# Substitutions in a nanobody against a Xanthomonas VbhA family antitoxin

The target, a VbhA family antitoxin from Xanthomonas: MNANALHAANSAADDRLPAPKTEDELRERIGELESSIAAGEWEGVTYTPAMRDVLKRYALGEIGWSQLGKEIAAGD

The starting nanobody, numbered sequentially along its chain: QVQLVESGGGLVQAGGTLKLSCAASGSVGIPMNMAWYRQAPGKQRELVASINVVGITNYADSVKGRFTISKDNAENTLYLRMNSLKPEDTAVYYCKAYQLGGGTPAEYWGQGTQVTVSS

The predicted pose of the binder on its target:
Amino acid sequence: MNANALHAANSAADDRLPAPKTEDELRERIGELESSIAAGEWEGVTYTPAMRDVLKRYALGEIGWSQLGKEIAAGD
Amino acid sequence: QVQLVESGGGLVQAGGTLKLSCAASGSVGIPMNMAWYRQAPGKQRELVASINVVGITNYADSVKGRFTISKDNAENTLYLRMNSLKPEDTAVYYCKAYQLGGGTPAEYWGQGTQVTVSS
Repeated sequence: MNANALHAANSAADDRLPAPKTEDELRERIGELESSIAAGEWEGVTYTPAMRDVLKRYALGEIGWSQLGKEIAAGD
Repeated sequence: QVQLVESGGGLVQAGGTLKLSCAASGSVGIPMNMAWYRQAPGKQRELVASINVVGITNYADSVKGRFTISKDNAENTLYLRMNSLKPEDTAVYYCKAYQLGGGTPAEYWGQGTQVTVSS
């Protein structure tokens, strides 16, 4: 059973990352996001402000994996 | 821990087609970036194609128009369709992914799959 199939089947369940509880955790989560965007840009892909906003919401636990996938599929 | 496993390599004649797959397991979310790299004997590893989380792609000039990167988010699988293969495409092909919230390291590599193009 693959994790993506289980995750999709439980899209109504909370599939968000845990929200950061301290300033240090917040800083660390933002750093991970910035590093991933930089890695993609080194590989020649670009991120629009709208994409960065959606990804930030996911990274901070405001939206879950299923919602991120839906917004990506919609072209946002 | 994220694991990446490549498959689909093999021996093919020039002008032929191959489709590589890279299955990601152990992930709890969608990778931010995925890419194919390759390394020919005696050469440095080079970027072949990349795709970000929203589907924007990039290709090395040497493969543009011949190779297509794609991914299936539901199966967490990355693909590389290689058309019009040339002997110069002979290399070990590696899958790479960058994963948020999965711990350290955030960058993961597969073990590679051999592609050999005979003239």

All structures and binding effects described here were computed, not measured.

## N33E + S50P + K96R

N33E + S50P + K96R left the binder's predicted hold on the target looser than that of the starting design. Binder Asn33 in CDR1 had hydrogen-bonded to target Tyr47 and the Ser36 backbone. Binder Ser50 in CDR2 had bonded to the backbone of target Glu43, while Lys96 in CDR3 formed a salt bridge with its side chain. The mutant could not be placed reliably, so its contacts were unknown. Glutamate and proline cannot donate hydrogen bonds as the old side chains could, a plausible cost. The starting design was kept.

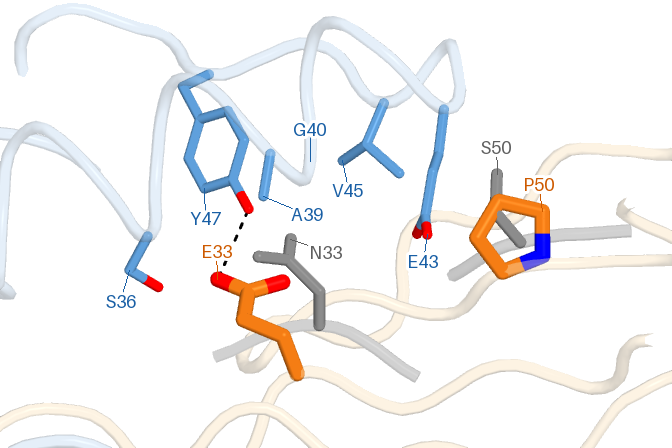
N33E and S50P near target Ser36, Glu43 and Tyr47, with old side chains gray, new ones orange and target residues blue. Each close-up shows one of several predicted models, with close polar atoms joined by dashes; only those that persist from model to model count as bonds in the text.

## V28R + I30V + S50L

Under V28R + I30V + S50L, predicted affinity went down, and the substitutions were dropped. In CDR1, binder Val28 had made no lasting contact, and Ile30 had rested against target Trp65. No dependable complex emerged. Valine shortens the reach of position 30, and leucine replaces the hydroxyl of binder Ser50 with hydrophobic bulk beside target Glu43; either might have hurt.

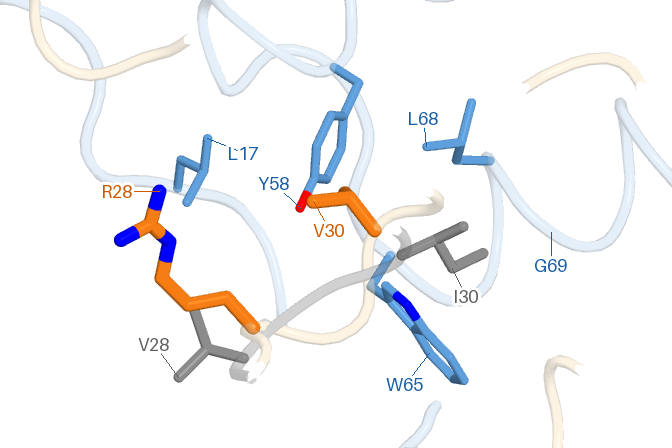
I30V and V28R, overlaid on the earlier pose, near target Leu17, Tyr58 and Trp65.

## G29N + A35L + K96V

In the G29N + A35L + K96V mutant, the modelled hold was weaker, so the starting design stayed. Binder Gly29 had only grazed target Tyr58 and Trp65, as binder Ala35 had grazed target Glu43. The new arrangement was uncertain, but valine cannot form the salt bridge of binder Lys96, and leucine may have crowded the same glutamate.

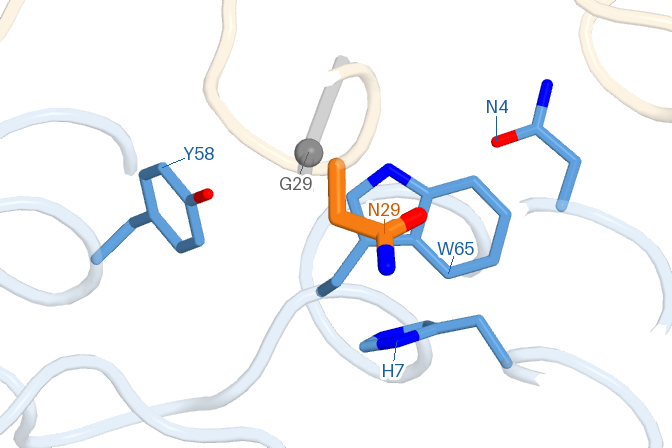
G29N, overlaid on the earlier pose, near target Tyr58 and Trp65.

## N52D + L100F

Mutant N52D + L100F showed diminished predicted binding and was set aside. Binder Asn52 in CDR2 had lain against target Val45 and Tyr47 and bonded to the Thr46 backbone. Binder Leu100 in CDR3 had touched target Glu32, Leu33, Tyr58 and Ala59. Aspartate puts a charge in partly hydrophobic surroundings, which can be costly, and phenylalanine adds bulk. Without a trustworthy structure, neither could be singled out.

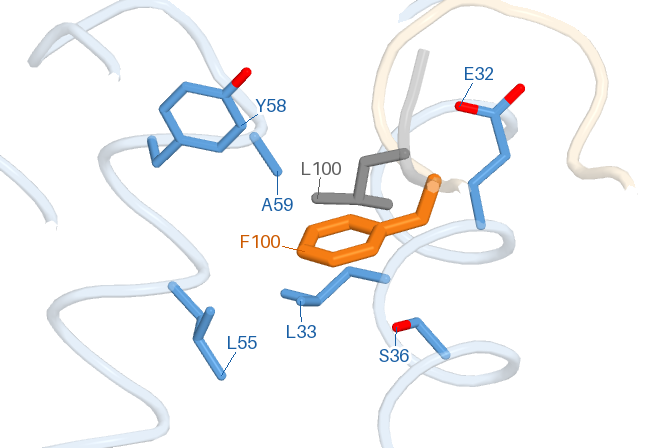
L100F near target Glu32, Leu33, Tyr58 and Ala59.

## N52Q + V54Y + Y98D

N52Q + V54Y + Y98D loosened the predicted hold and was discarded. Binder Val54 in CDR2 had nestled against target Met51 and Ile72, and binder Tyr98 in CDR3 against target Ser35 and Ser36. The mutant's position was unresolved. Its longer side chains at 52 and 54 may have overfilled their sites, while aspartate at 98 brought negative charge toward an already acidic helix.

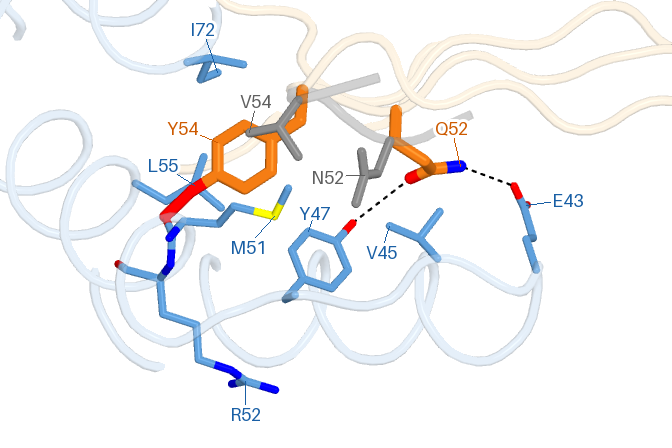
V54Y and N52Q near target Val45, Tyr47, Met51 and Ile72.

## T57I + Y98F

Under T57I + Y98F, computed affinity fell, and neither substitution was kept. Binder Thr57 in CDR2 had only brushed target Val45, and phenylalanine preserved the ring that binder Tyr98 had laid against target Ser35 and Ser36. Both substitutions removed a hydroxyl, but the old contacts offered no clear explanation, and the new ones could not be determined.

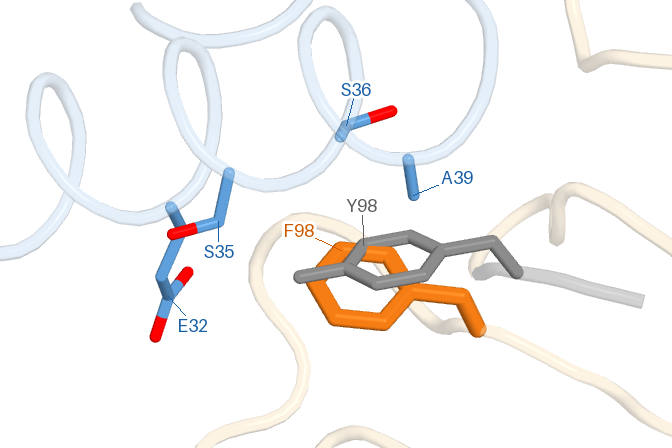
Y98F near target Ser35, Ser36 and Ala39.

## I30K + A35G + I56V

In the I30K + A35G + I56V mutant, the expected hold was weaker than the starting design's, which was retained. Binder Ile30 had contacted target Trp65, and binder Ile56 in CDR2 had contacted target Val45 and Met51. No convincing binding mode was found. Lysine brought charge to a hydrophobic contact, valine shortened another, and glycine at 35 may have loosened the binder's own fold.

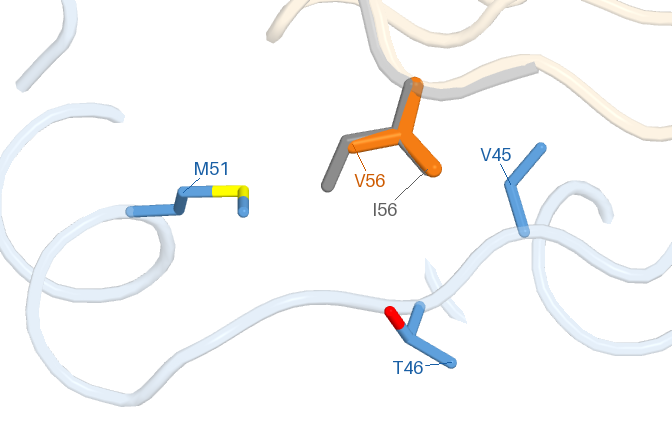
I56V, overlaid on the earlier pose, near target Val45, Thr46 and Met51.

## I30T + Y98F + L100A

Mutant I30T + Y98F + L100A had reduced predicted binding and was not carried forward. Its placement was also doubtful. Threonine offers target Trp65 less hydrophobic surface than binder Ile30 did, and alanine could hardly span target Glu32, Leu33, Tyr58 and Ala59 as binder Leu100 had. Lost packing was a reasonable inference, although Y98F might have contributed.

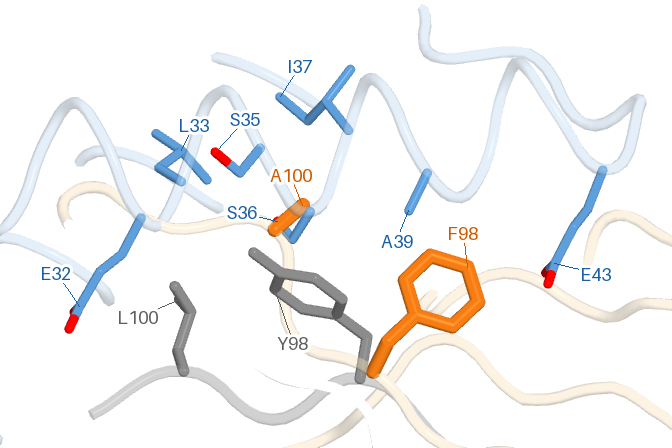
L100A and Y98F, overlaid on the earlier pose, near target Glu32, Leu33, Ser35 and Ser36.

## S27A + N52D + Y98H

S27A + N52D + Y98H left the modelled hold looser, and the starting design again stood. Binder Ser27 in CDR1 had no persistent target contact, whereas Tyr98 had met the target's Ser35 and Ser36. The new contacts were unknown. Both mutants containing N52D had now lost ground, suggesting that charge beside target Val45 and Tyr47 was unwelcome, without proving it.

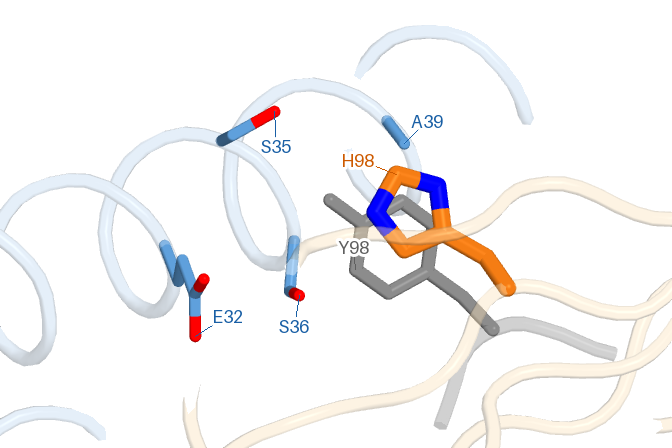
Y98H near target Glu32, Ser35, Ser36 and Ala39.

## V53I + Y98H

Under V53I + Y98H, predicted affinity went up, and this became the best design so far. Binder His98 hydrogen-bonded to target Ser36 and touched Ala39, giving up the Ser35 contact. Histidine offers a compact ring with polar nitrogens, well suited to a serine hydroxyl. In CDR2, binder Ile53 kept the valine's contact with target Ile72 and exchanged Leu55 for Tyr47.

Binder Met32 also gained packing and a backbone hydrogen bond with target Tyr47, and binder Ile30 reached target Tyr58. Binder Ile56 lost target Met51, and binder Leu100 lost target Ala59. The credit belonged to the pair, but Y98H was evidently compatible with a predicted gain, despite the preceding mutant.

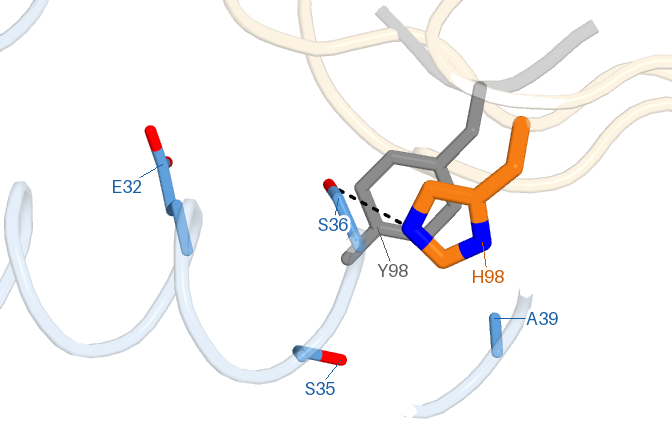
Y98H near target Ser35, Ser36 and Ala39.

## S50M + N58R + L100N

In the S50M + N58R + L100N mutant, the predicted hold was much weaker than in the best design so far, and all three were dropped. Binder Ser50 and Asn58, both in CDR2, had each bonded to the target's Glu43 backbone, with Asn58 also touching Gly44. The complex could not be modelled with confidence. Long side chains probably fitted these short-range bonds poorly, and asparagine at 100 offered target Leu33 less hydrophobic surface.

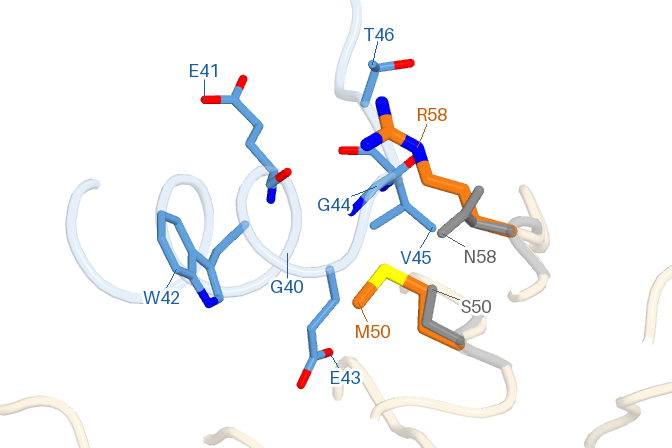
N58R and S50M, overlaid on the earlier pose, near target Glu43, Gly44 and Val45.

## V28R + I30P + I51T

Mutant V28R + I30P + I51T showed greatly enhanced predicted binding and became the best design so far. Binder Arg28 reached target Leu17 and Pro18, which the valine had not. Binder Pro30 kept target Trp65 but lost Tyr58, and Thr51 in CDR2 gave up a faint contact with target Val45.

The binder also shifted. Its Met32 met target Leu33, and its Ile53 moved from target Ile72 to Tyr58 and Leu68. Binder Asn33 lost target Gly40, and Asn52 lost its bond to the target's Thr46 backbone. Arginine's reach and proline's rigidity may have favored this seating, but V28R had also appeared in a weaker mutant and could not be credited alone.

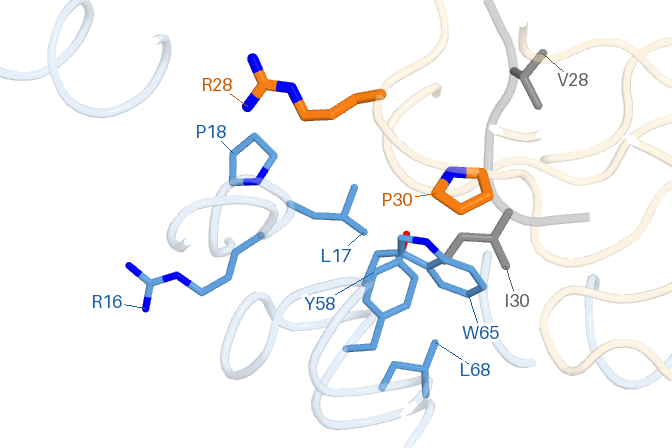
I30P and V28R near target Leu17, Pro18, Tyr58 and Trp65.

## T51I + I56T + L100Y

T51I + I56T + L100Y left the computed hold far looser, and the mutant was discarded. Binder Ile51 again grazed target Val45, while Thr56 kept Val45 but lost Met51. Binder Tyr100 gave up target Leu17, added Leu33 and Arg29, and bonded to the Arg29 backbone.

Elsewhere, binder Lys96 gained packing against target Glu43, Ile53 lost target Tyr58, and the backbones of binder Gly101 and Gly103 lost their hydrogen bonds to target Glu32. These losses may have outweighed the tyrosine's gains, though they did not reveal which substitution was responsible.

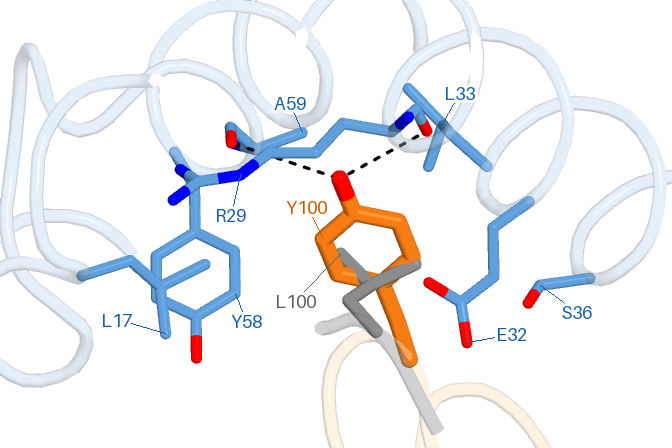
L100Y near target Leu17, Arg29, Glu32, Leu33 and Tyr58.

## P31I + T51I + L100Y

Under P31I + T51I + L100Y, predicted affinity rose, making this the best design so far. Binder Tyr100 again bonded to the target's Arg29 backbone and lay against Glu32, Leu33, Tyr58 and Ala59, while binder Ile51 brushed target Val45. Binder Pro30 gained target Tyr58, Asn33 recovered target Gly40, and Asn52 recovered its bond to target Thr46. Binder Met32 and Ile53 lost their recently acquired contacts.

This mutant differed from the previous one only in carrying P31I and retaining Ile56. Neither proline nor isoleucine at 31 made steady target contact, so any effect there was probably indirect, perhaps through the shape of CDR1.

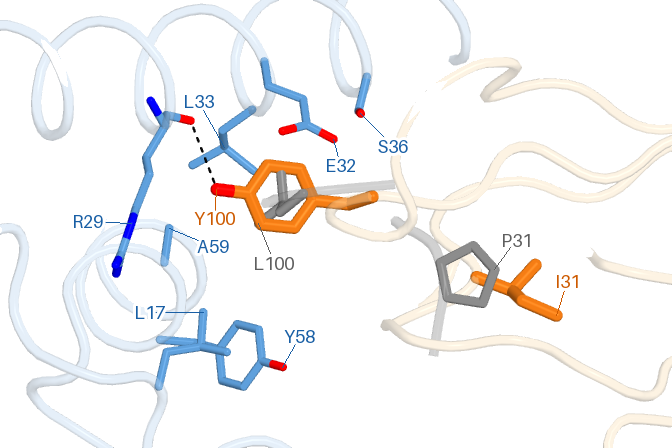
L100Y and P31I, shown with target Arg29, Glu32, Leu33, Tyr58 and Ala59.

## P30I + I56T + T104R

In the P30I + I56T + T104R mutant, the modelled hold was stronger, and all three were carried forward. Binder Ile30 added target Leu68 to the proline's contacts with Tyr58 and Trp65, plausibly filling this hydrophobic patch better. Binder Thr56 kept target Val45, so I56T was not prohibitive in every background. Position 104 in CDR3 made no lasting contact before or after. Binder Met32 exchanged target Leu55 for Leu33, and binder Val54 gained target Tyr47.

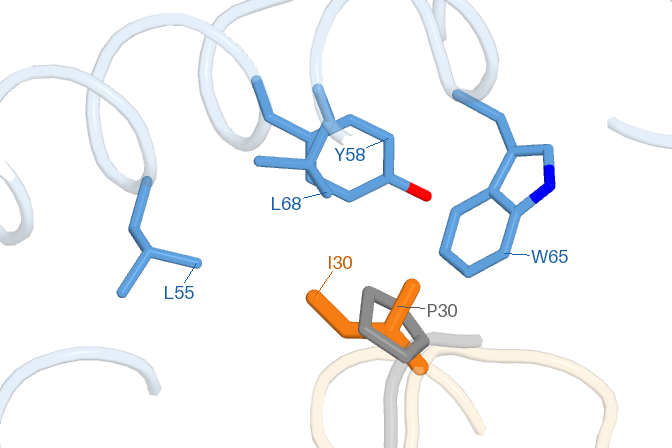
P30I near target Tyr58, Trp65 and Leu68.

## T56S + Y100E

Mutant T56S + Y100E roughly preserved predicted binding and did not displace the best design so far. Binder Ser56 kept target Val45 and added a bond to the Thr46 backbone. Binder Glu100 traded the bond to target Arg29 for one to Ser36 and lost Ala59. It still touched target Leu33 and Glu32, placing like charges close together. Binder Met32 regained target Leu55, while Ile53 lost target Tyr47. The gains and costs may have cancelled.

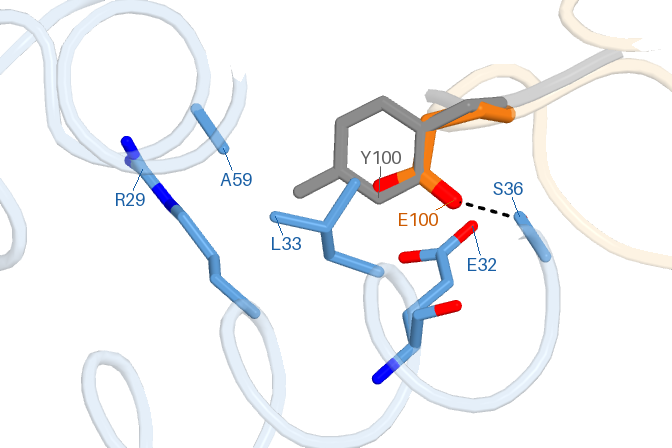
Y100E near target Arg29, Glu32, Leu33 and Ser36.

## The resulting design

The best design overall was predicted to bind far better than the start, with a confidently modelled interface. After the reversions at positions 30 and 51, it carried V28R + P31I + V53I + I56T + Y98H + L100Y + T104R.

Its sequence: QVQLVESGGGLVQAGGTLKLSCAASGSRGIIMNMAWYRQAPGKQRELVASINIVGTTNYADSVKGRFTISKDNAENTLYLRMNSLKPEDTAVYYCKAHQYGGGRPAEYWGQGTQVTVSS

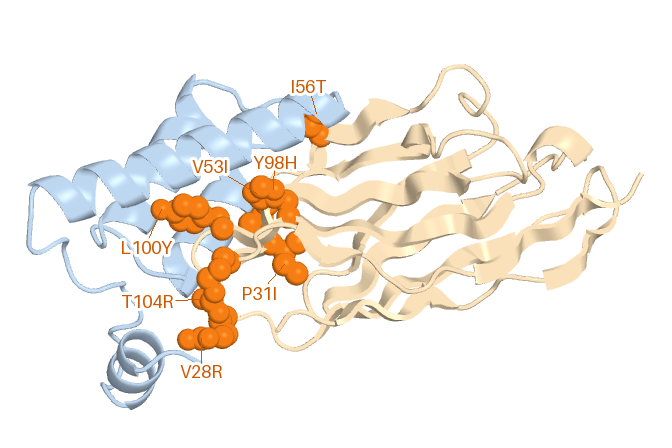
The whole final complex, with the target pale blue, the binder pale orange and side chains that differ from the start as orange spheres.

## What this target wants from a binder

The predictions favored a polar network around target Glu43: a salt bridge from binder Lys96, a hydrogen bond from framework Tyr37, bonds to its backbone from Ser50 and Asn58, and packing from framework Leu47. Neutral amides at binder 33 and 52 served the target's Ser36, Thr46 and Tyr47.

They also favored aliphatic side chains over the target's hydrophobic surface. Binder Ile30 covered target Tyr58, Trp65 and Leu68, although proline worked in one background. Binder Met32, Ile53 and Val54 surrounded target Tyr47, and between them reached Leu33, Met51 and Ile72.

In CDR3, the favored design placed histidine at 98 beside target Ser36 and tyrosine at 100 across target Glu32, Leu33 and Ala59, with the binder's Gly101 backbone bonded to Glu32. Positions 56 and 100 tolerated several side chains, depending on the background.

The predictions argued against replacing binder Asn33, Ser50, Asn52, Asn58 or Lys96, especially by adding bulk at 50 or negative charge at 52. Every substitution was tested in combination, so these preferences remained inferences.